# Tuning an antibody against acylphosphatase

The target is an acylphosphatase from Alphaproteobacteria.

Target sequence: MKSVHVIISGRVQGVWFRAWTQKKAMALGLTGWVKNRPDGKVEALFSGPTDQVETMLKNCQKGPPLARVDSIEQSPADAPESSEFSLLRPD

Starting antibody Fv, numbered sequentially along each of its heavy and light chains: VH: QVELVQSGAEVKKPGESLKISCKGSGYTFTDYLIGWVRQAPGKGLEWMGEIFIETSFTEYSPSFQGQVTISADKSISTAYLQWSSLKASDTAMYYCARKSLETGGLDYWGQGTLVTVSS VL: DIALTQPASVSGSPGQSITISCTGTSSDFRLLGIVSWYQQHPGKAPKLMIYEVSKRPSGVSNRFSGSKSGNTASLTISGLQAEDEADYYCSSTDTSSDYLVFGGGTKLTVL

Predicted structure:
Amino acid sequence: MKSVHVIISGRVQGVWFRAWTQKKAMALGLTGWVKNRPDGKVEALFSGPTDQVETMLKNCQKGPPLARVDSIEQSPADAPESSEFSLLRPD
Amino acid sequence: QVELVQSGAEVKKPGESLKISCKGSGYTFTDYLIGWVRQAPGKGLEWMGEIFIETSFTEYSPSFQGQVTISADKSISTAYLQWSSLKASDTAMYYCARKSLETGGLDYWGQGTLVTVSS
Amino acid sequence: DIALTQPASVSGSPGQSITISCTGTSSDFRLLGIVSWYQQHPGKAPKLMIYEVSKRPSGVSNRFSGSKSGNTASLTISGLQAEDEADYYCSSTDTSSDYLVFGGGTKLTVL
């Protein structure tokens, strides 16, 4: 089991990144969340089996077809409190 | 053949509720978003919001947040637009349209549902 | 939030080329890279003419082309024909969320 927090930079807002992320994460059986940040980045928490978390991170390097991902910053995180994968509103 | 068929025209009074429908056929309904577009008589197009069918995620334009509810029933390939209390200013043509995550374009449109709200 | 500004009307004669502009009022318009154009004849649903700035769906004449420079997108119609007389709308996505925004529309008259 692995939990990772990510900050995704690039052309990543306005390209349906959050909806795409939720679809992919649910297909991999992951829990966590994704949201848009005020600074134009996408923030997410991925939690689940290590292989599936790593697969999700690899998927995020490409993103949805209209996205252009420039970088992903990763850090260790605690597991989420929810057993779902949620789309969060911006703060 | 991709097709979006909307429910028929409605004549309502202020304060009444309404739920209109948009049924998709000829494609995998859960692979796309359905968006709703308002066009008041003689006016331009206004984006109301959308639903990603696969996950039921909804996003509303700020002008329509809290004013309408967008929903879907995957089992019958149908999306809905719903008002709890209609106003005369809700008189308009309402279109549903299919949007691809791949292109962002609204490539197929329903025929429209005319909603008339008058005393 | 972005707003998309279009001229209220444009006109041209048969055989001419015309261009309809769509200008974002926020620098965020430049970040999207996705712009769509829709044609609407009276009493009809809109029809997608251009997506992703310059791509044409199957069945759309190559007389219709799209481009973008800075925060302005353009729809160009060459070889203008009477059936091109319609309202034209641009659209793009707000950068803070995934909701779509339409321009105010442009009435094209063919003289």

Every structure and every effect on binding here comes from a computer's assessment of a predicted interface, not from a measurement.

## 1. Light p.Ile34Val

With light p.Ile34Val, binding is expected to stay about level with the starting design, our first baseline. Ile34 sits in CDR-L1 and rests against target Trp16 and Leu66. Valine, a carbon shorter, keeps both contacts, which may be why little changes. Elsewhere, heavy Asp31 gains a salt bridge to target Lys23, while light Thr93 hydrogen-bonds to the target's Gly14 backbone and meets its Trp16. These additions bring no clear advantage, so isoleucine stays.

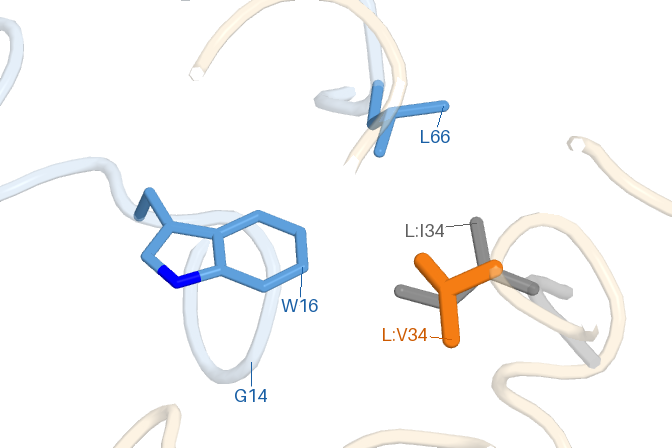
Light p.Ile34Val, with the old side chain in gray, the new one in orange, and target Gly14, Trp16 and Leu66 in blue. Each close-up shows one of several predicted models, with close polar atoms joined by dashes; a bond that most other predictions lack is treated as absent in the text.

## 2. Heavy p.Leu101Tyr

The heavy p.Leu101Tyr mutant's predicted affinity decreases. In the baseline, this CDR-H3 leucine lies against target Trp16. Tyrosine brings a larger, flatter side chain tipped with a hydroxyl, and that polar tip may be awkward on a greasy surface. The mutant has no reliable binding pose to check this against, and it is set aside.

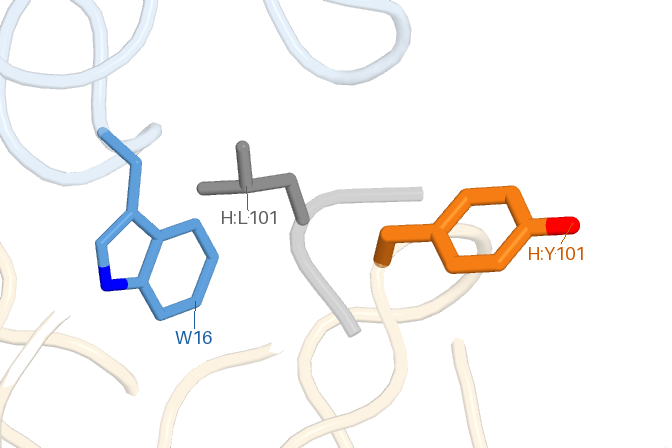
Heavy p.Leu101Tyr laid onto the baseline's pose, beside target Trp16.

## 3. Heavy p.Lys99Glu and light p.Ile34Phe

Applied to the baseline, heavy p.Lys99Glu and light p.Ile34Phe are predicted to disfavor binding. Heavy Lys99, in CDR-H3, leans on target Trp16, and light Ile34 touches target Trp16 and Leu66. One mutation reverses a charge beside an electron-rich ring, and the other adds bulk nearby. Either could be responsible, as the mutant's contacts are uncertain. Neither is kept.

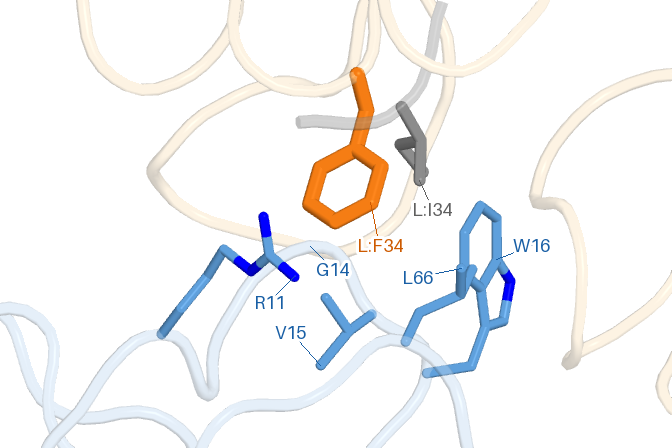
Light p.Ile34Phe with target Arg11, Gly14, Val15, Trp16 and Leu66.

## 4. Heavy p.Phe57Leu and light p.Thr95Ile

Once heavy p.Phe57Leu and light p.Thr95Ile are introduced, binding is expected to fall below the baseline. Heavy Phe57, in CDR-H2, sits against target Leu87, while light Thr95, in CDR-L3, only grazes target Gln13 and Gly14. Leucine gives up a broad aromatic face, and isoleucine removes a hydroxyl near a polar loop. With no trustworthy pose, the two effects can't be separated, and the baseline stands.

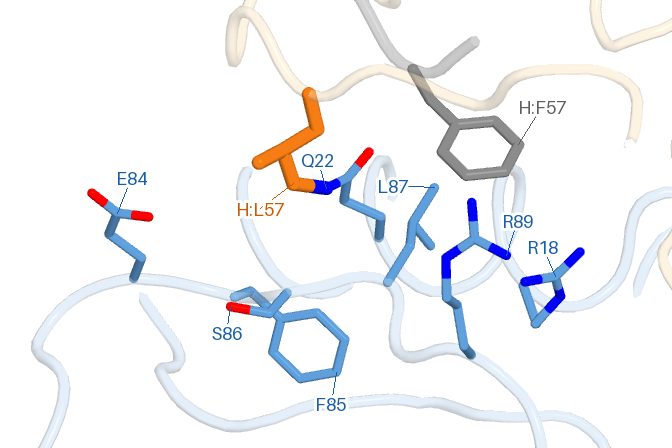
Heavy p.Phe57Leu among target residues including Arg18, Gln22, Leu87 and Arg89.

## 5. Light p.Leu32Lys

Computed affinity drops for the light p.Leu32Lys mutant. This CDR-L1 leucine has no consistent contact with the target, and the lysine can't be placed with confidence, so contacts don't explain the result. Leucine remains.

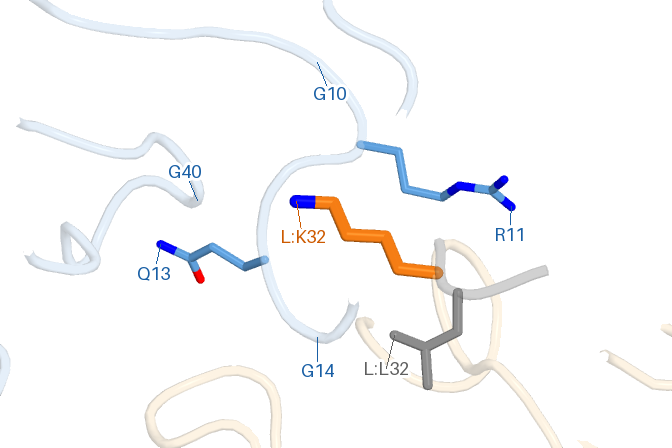
Light p.Leu32Lys with target Gly10, Arg11, Gln13, Gly14 and Gly40.

## 6. Light p.Ile34Pro and p.Ser96Glu

Together, light p.Ile34Pro and p.Ser96Glu work against modelled binding. Light Ile34 normally covers target Trp16 and Leu66, and light Ser96, in CDR-L3, makes a backbone hydrogen bond to target Asn36. Proline could distort CDR-L1, while glutamate puts a charge where a small neutral residue sat. The new geometry is unresolved, so both ideas are guesses. The pair is dropped.

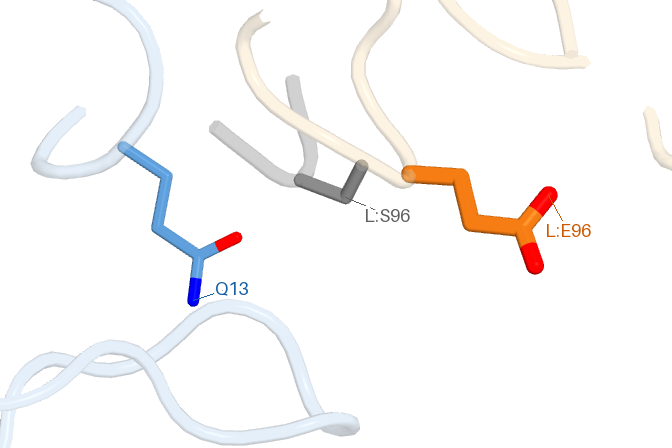
Light p.Ser96Glu superimposed on the baseline's pose, with target Gln13.

## 7. Heavy p.Leu101Ile and light p.Thr95His

With heavy p.Leu101Ile and light p.Thr95His, binding is expected to weaken relative to the baseline. Isoleucine branches closer to the backbone than leucine and may fit less well against target Trp16. Histidine adds a ring where threonine just brushes target Gln13 and Gly14. No dependable complex emerges to show which matters, and neither carries forward.

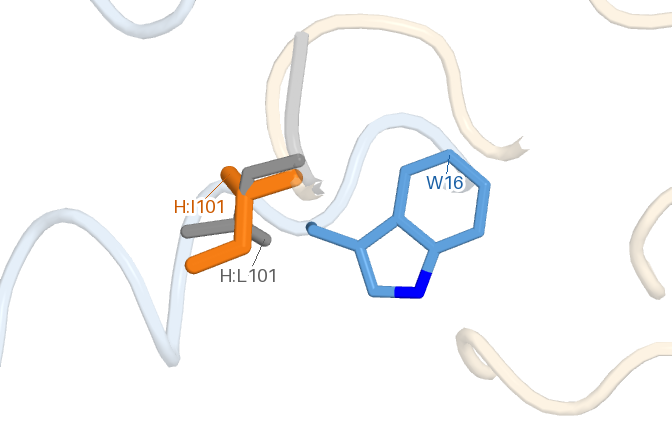
Heavy p.Leu101Ile next to target Trp16.

## 8. Heavy p.Glu50Met and light p.Asp98Thr

For the mutant combining heavy p.Glu50Met and light p.Asp98Thr, predicted affinity falls steeply. Heavy Glu50, in CDR-H2, hydrogen-bonds to target Trp16. Light Asp98, in CDR-L3, is busier: it hydrogen-bonds to the target's Gly14 backbone, holds its Trp16 through packing and a backbone hydrogen bond, and forms a salt bridge with its Arg18.

Both replacements remove a carboxylate, plausibly dismantling this polar network, though the mutant's pose is too uncertain to confirm it. Both acidic residues stay.

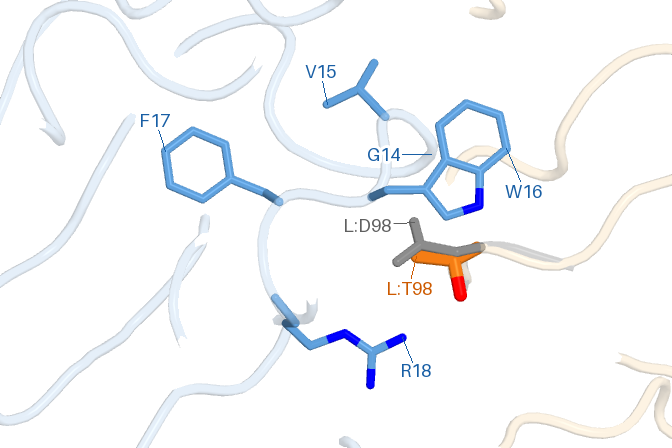
Light p.Asp98Thr laid onto the baseline's pose, with target Gly14 through Arg18.

## 9. Heavy p.Phe57Asp

On its own, heavy p.Phe57Asp is computed to disfavor binding. Phenylalanine offers target Leu87 a hydrophobic partner, a role that a short, charged aspartate is poorly suited to fill. Where the aspartate ends up is unclear, but loss of the ring would fit both this result and the earlier leucine mutant. The baseline keeps phenylalanine.

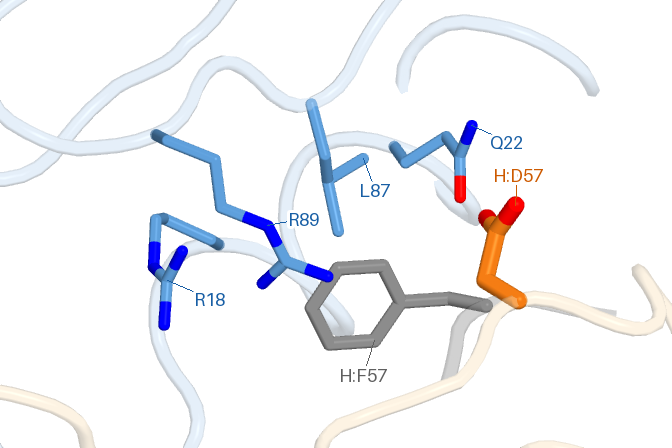
Heavy p.Phe57Asp overlaid on the baseline's pose, with target Arg18, Gln22, Leu87 and Arg89.

## 10. Heavy p.Asp31Arg and light p.Asp98Tyr

Once heavy p.Asp31Arg and light p.Asp98Tyr are in place, binding is expected to decrease. Heavy Asp31, in CDR-H1, lies just within reach of target Lys23, which could repel an arginine. Tyrosine at light position 98 removes the charge that pairs with target Arg18 and may crowd target Gly14 and Trp16. These are inferences from the baseline, since the mutant finds no convincing pose. It is discarded.

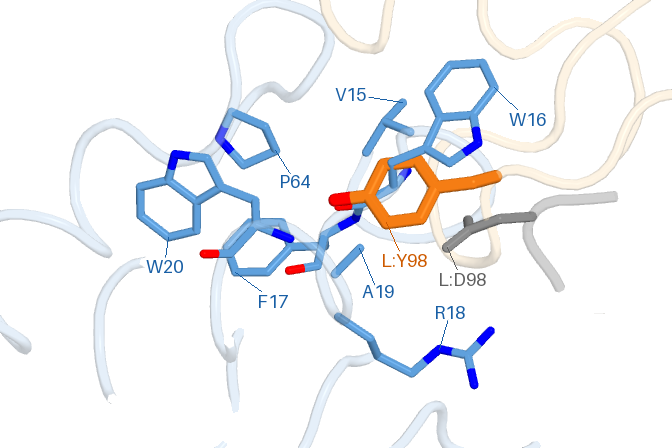
Light p.Asp98Tyr placed on the baseline's pose, with target Val15 through Trp20 and Pro64.

## 11. Heavy p.Gly104Pro and light p.Leu32Asn

The mutant carrying heavy p.Gly104Pro and light p.Leu32Asn has lower predicted affinity. Heavy Gly104, in CDR-H3, skims target Trp16 and Leu66, and light Leu32 makes no lasting contact. Proline may forbid a loop shape that glycine allows, although replacing light Leu32 alone also lowers predicted binding in mutant 5. The new contacts can't be read reliably, and the baseline is unchanged.

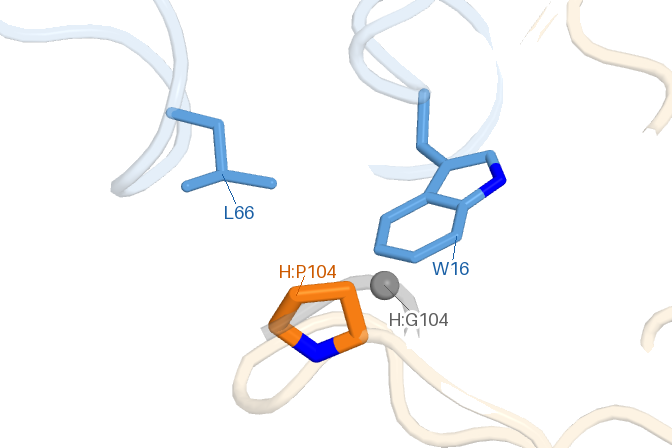
Heavy p.Gly104Pro with target Trp16 and Leu66.

## 12. Light p.Asp94Thr and p.Ser96Leu

Applied to the baseline, light p.Asp94Thr and p.Ser96Leu are predicted to favor binding. Both lie in CDR-L3. Position 94 only grazes target Gly14, before and after. Light Leu96 keeps serine's backbone hydrogen bond to target Asn36, adds one to target Gln13, and settles against target Pro90. Nearby, light Thr93 gains a hydrogen bond to the target's Gly14 backbone.

A proline ring is a natural nonpolar partner for leucine, which makes position 96 a tempting explanation, but neither mutation is tested alone. Both enter the new baseline.

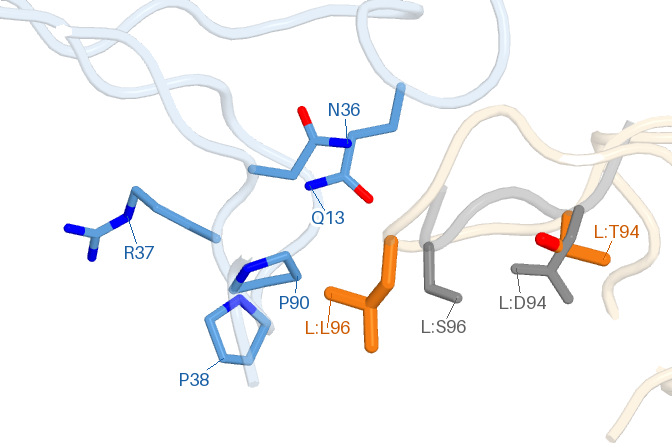
Light p.Ser96Leu and p.Asp94Thr with target Gln13, Asn36, Arg37, Pro38 and Pro90.

## 13. Heavy p.Leu101Phe and light p.Leu100Thr

With heavy p.Leu101Phe and light p.Leu100Thr added, binding is expected to rise above the updated baseline. Heavy Phe101 preserves leucine's contact with target Trp16 and extends to target Ala19. Light position 100, in CDR-L3, has no stable target contact in either form, and light Asp98 loses its packing against target Gly14.

Set beside mutant 2, this suggests that heavy position 101 accepts a ring more readily without a hydroxyl. The surrounding sequence differs, however, and the light mutation may contribute indirectly. Both mutations carry forward.

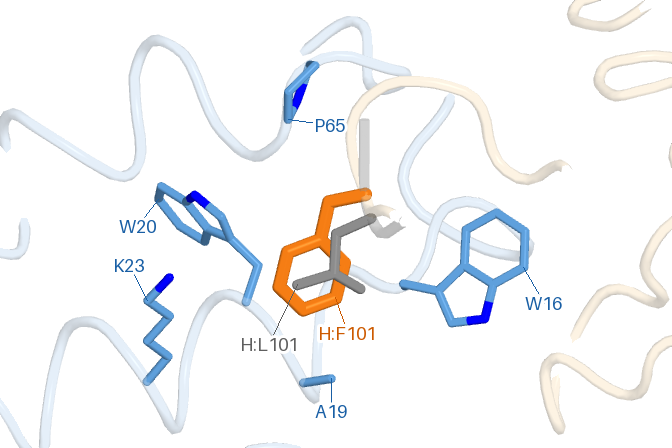
Heavy p.Leu101Phe with target Trp16, Ala19, Trp20, Lys23 and Pro65.

## 14. Heavy p.Glu50Val and p.Thr55Tyr

The heavy p.Glu50Val and p.Thr55Tyr mutant's modelled affinity drops sharply. Valine can't make glutamate's hydrogen bond to target Trp16 and hardly reaches it. Also in CDR-H2, heavy Thr55 hydrogen-bonds to target Gln22 and nestles against that residue and target Met26. Tyrosine trades all this for contact with target Lys23.

The losses spread: heavy Phe101 and light Ile34 come off target Trp16, and heavy Glu102 leaves target Pro65. That pattern suggests a shift in how the whole antibody sits. Neither mutation is kept.

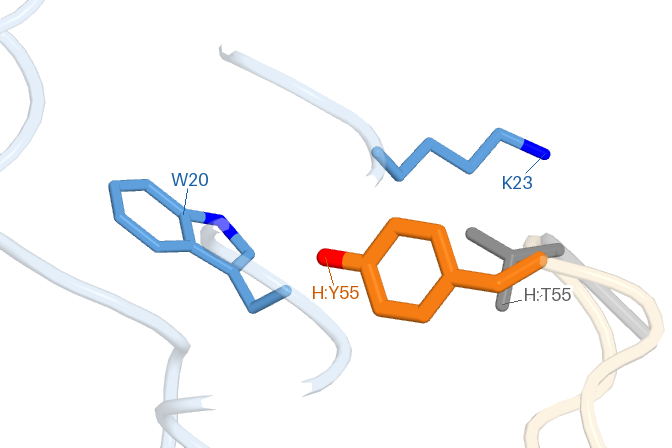
Heavy p.Thr55Tyr with target Trp20 and Lys23, with the baseline antibody laid onto the mutant's pose.

## 15. Heavy p.Leu33Phe

Added to the baseline, heavy p.Leu33Phe strongly favors predicted binding. Leucine at this CDR-H1 position scarcely reaches target Trp16, whereas phenylalanine presses against target Trp16 and Ala19. Heavy Phe101 also picks up target Pro65, and light Asp98 regains packing against target Gly14 and adds a hydrogen bond to the target's Trp16 backbone. Heavy Phe52 gives up its contact with target Ala19.

Here the gain belongs to a single mutation. The larger ring probably fills space that leucine leaves open against the target's helix. This mutant becomes the baseline.

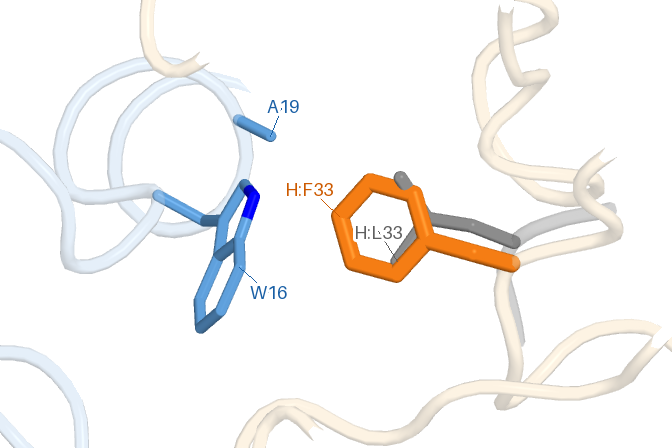
Heavy p.Leu33Phe with target Trp16 and Ala19.

## 16. Heavy p.Phe57Tyr and light p.Asp98Tyr

Once heavy p.Phe57Tyr and light p.Asp98Tyr are made, binding is expected to fall far below the baseline. The first adds a hydroxyl to the ring that meets target Leu87. The second replaces a compact aspartate that fits against target Gly14 and Trp16 and hydrogen-bonds to their backbones. No credible pose results. Light position 98 is a reasonable suspect given mutants 8 and 10, but it never changes alone. The baseline holds.

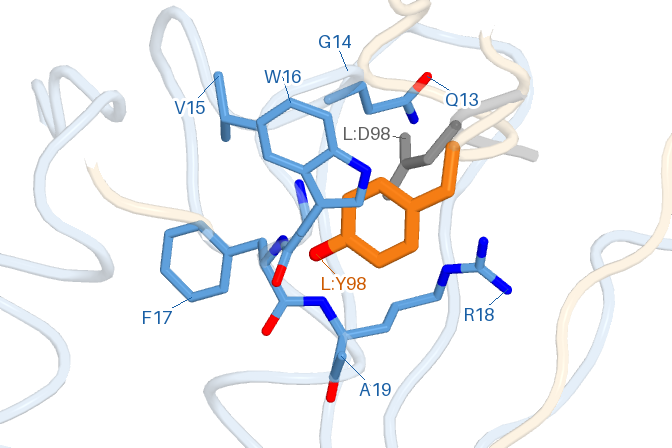
Light p.Asp98Tyr overlaid on the baseline's pose, with target Gln13 through Ala19.

## The best design

Mutant 15 is the best overall, with a confidently modelled interface and far better predicted binding than the start. It carries heavy p.Leu33Phe and p.Leu101Phe, plus light p.Asp94Thr, p.Ser96Leu and p.Leu100Thr.

Final sequence: VH: QVELVQSGAEVKKPGESLKISCKGSGYTFTDYFIGWVRQAPGKGLEWMGEIFIETSFTEYSPSFQGQVTISADKSISTAYLQWSSLKASDTAMYYCARKSFETGGLDYWGQGTLVTVSS VL: DIALTQPASVSGSPGQSITISCTGTSSDFRLLGIVSWYQQHPGKAPKLMIYEVSKRPSGVSNRFSGSKSGNTASLTISGLQAEDEADYYCSSTTTLSDYTVFGGGTKLTVL

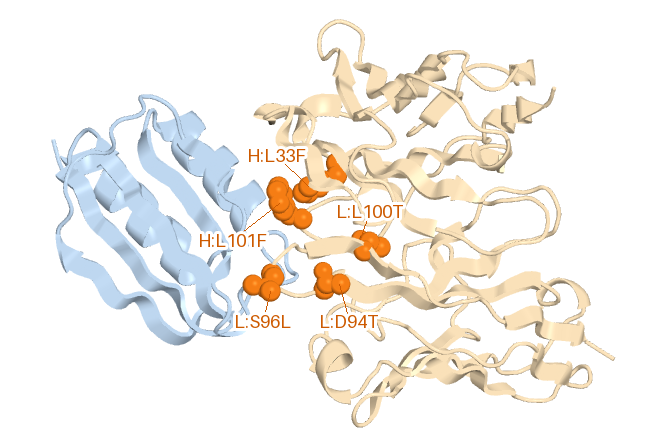
The final complex, with the target in pale blue, the antibody in pale orange, and side chains that differ from the start as orange spheres.

## What this target wants from a binder

The predictions favor a snug, largely nonpolar enclosure for target Trp16. Phenylalanines at heavy positions 33 and 101 cover it along with target Ala19, and the evidence is cleanest for position 33. Heavy Lys99 also lines this site, as does light position 34, where isoleucine and valine do about equally well.

Along the neighboring target loop, they favor small polar side chains: light Asp98 and Thr93 hydrogen-bond to the target's backbone. Light Leu96 combines backbone hydrogen bonds to target Gln13 and Asn36 with a nonpolar contact to target Pro90. In CDR-H2, the preferred design keeps compact heavy Thr55 at target Gln22 and aromatic heavy Phe57 on target Leu87. Heavy Glu54 and Glu59 pair with target Lys23 and Arg89, respectively, though no mutant tests those salt bridges.

The predictions argue against tyrosine at heavy position 101, aspartate at heavy position 57 and lysine at light position 32, each unfavorable alone. The steepest predicted losses all come from paired mutations that remove light Asp98, heavy Glu50 or both. Both carboxylates are therefore best left in place, even though heavy Glu50's starting hydrogen bond is not among the final design's contacts.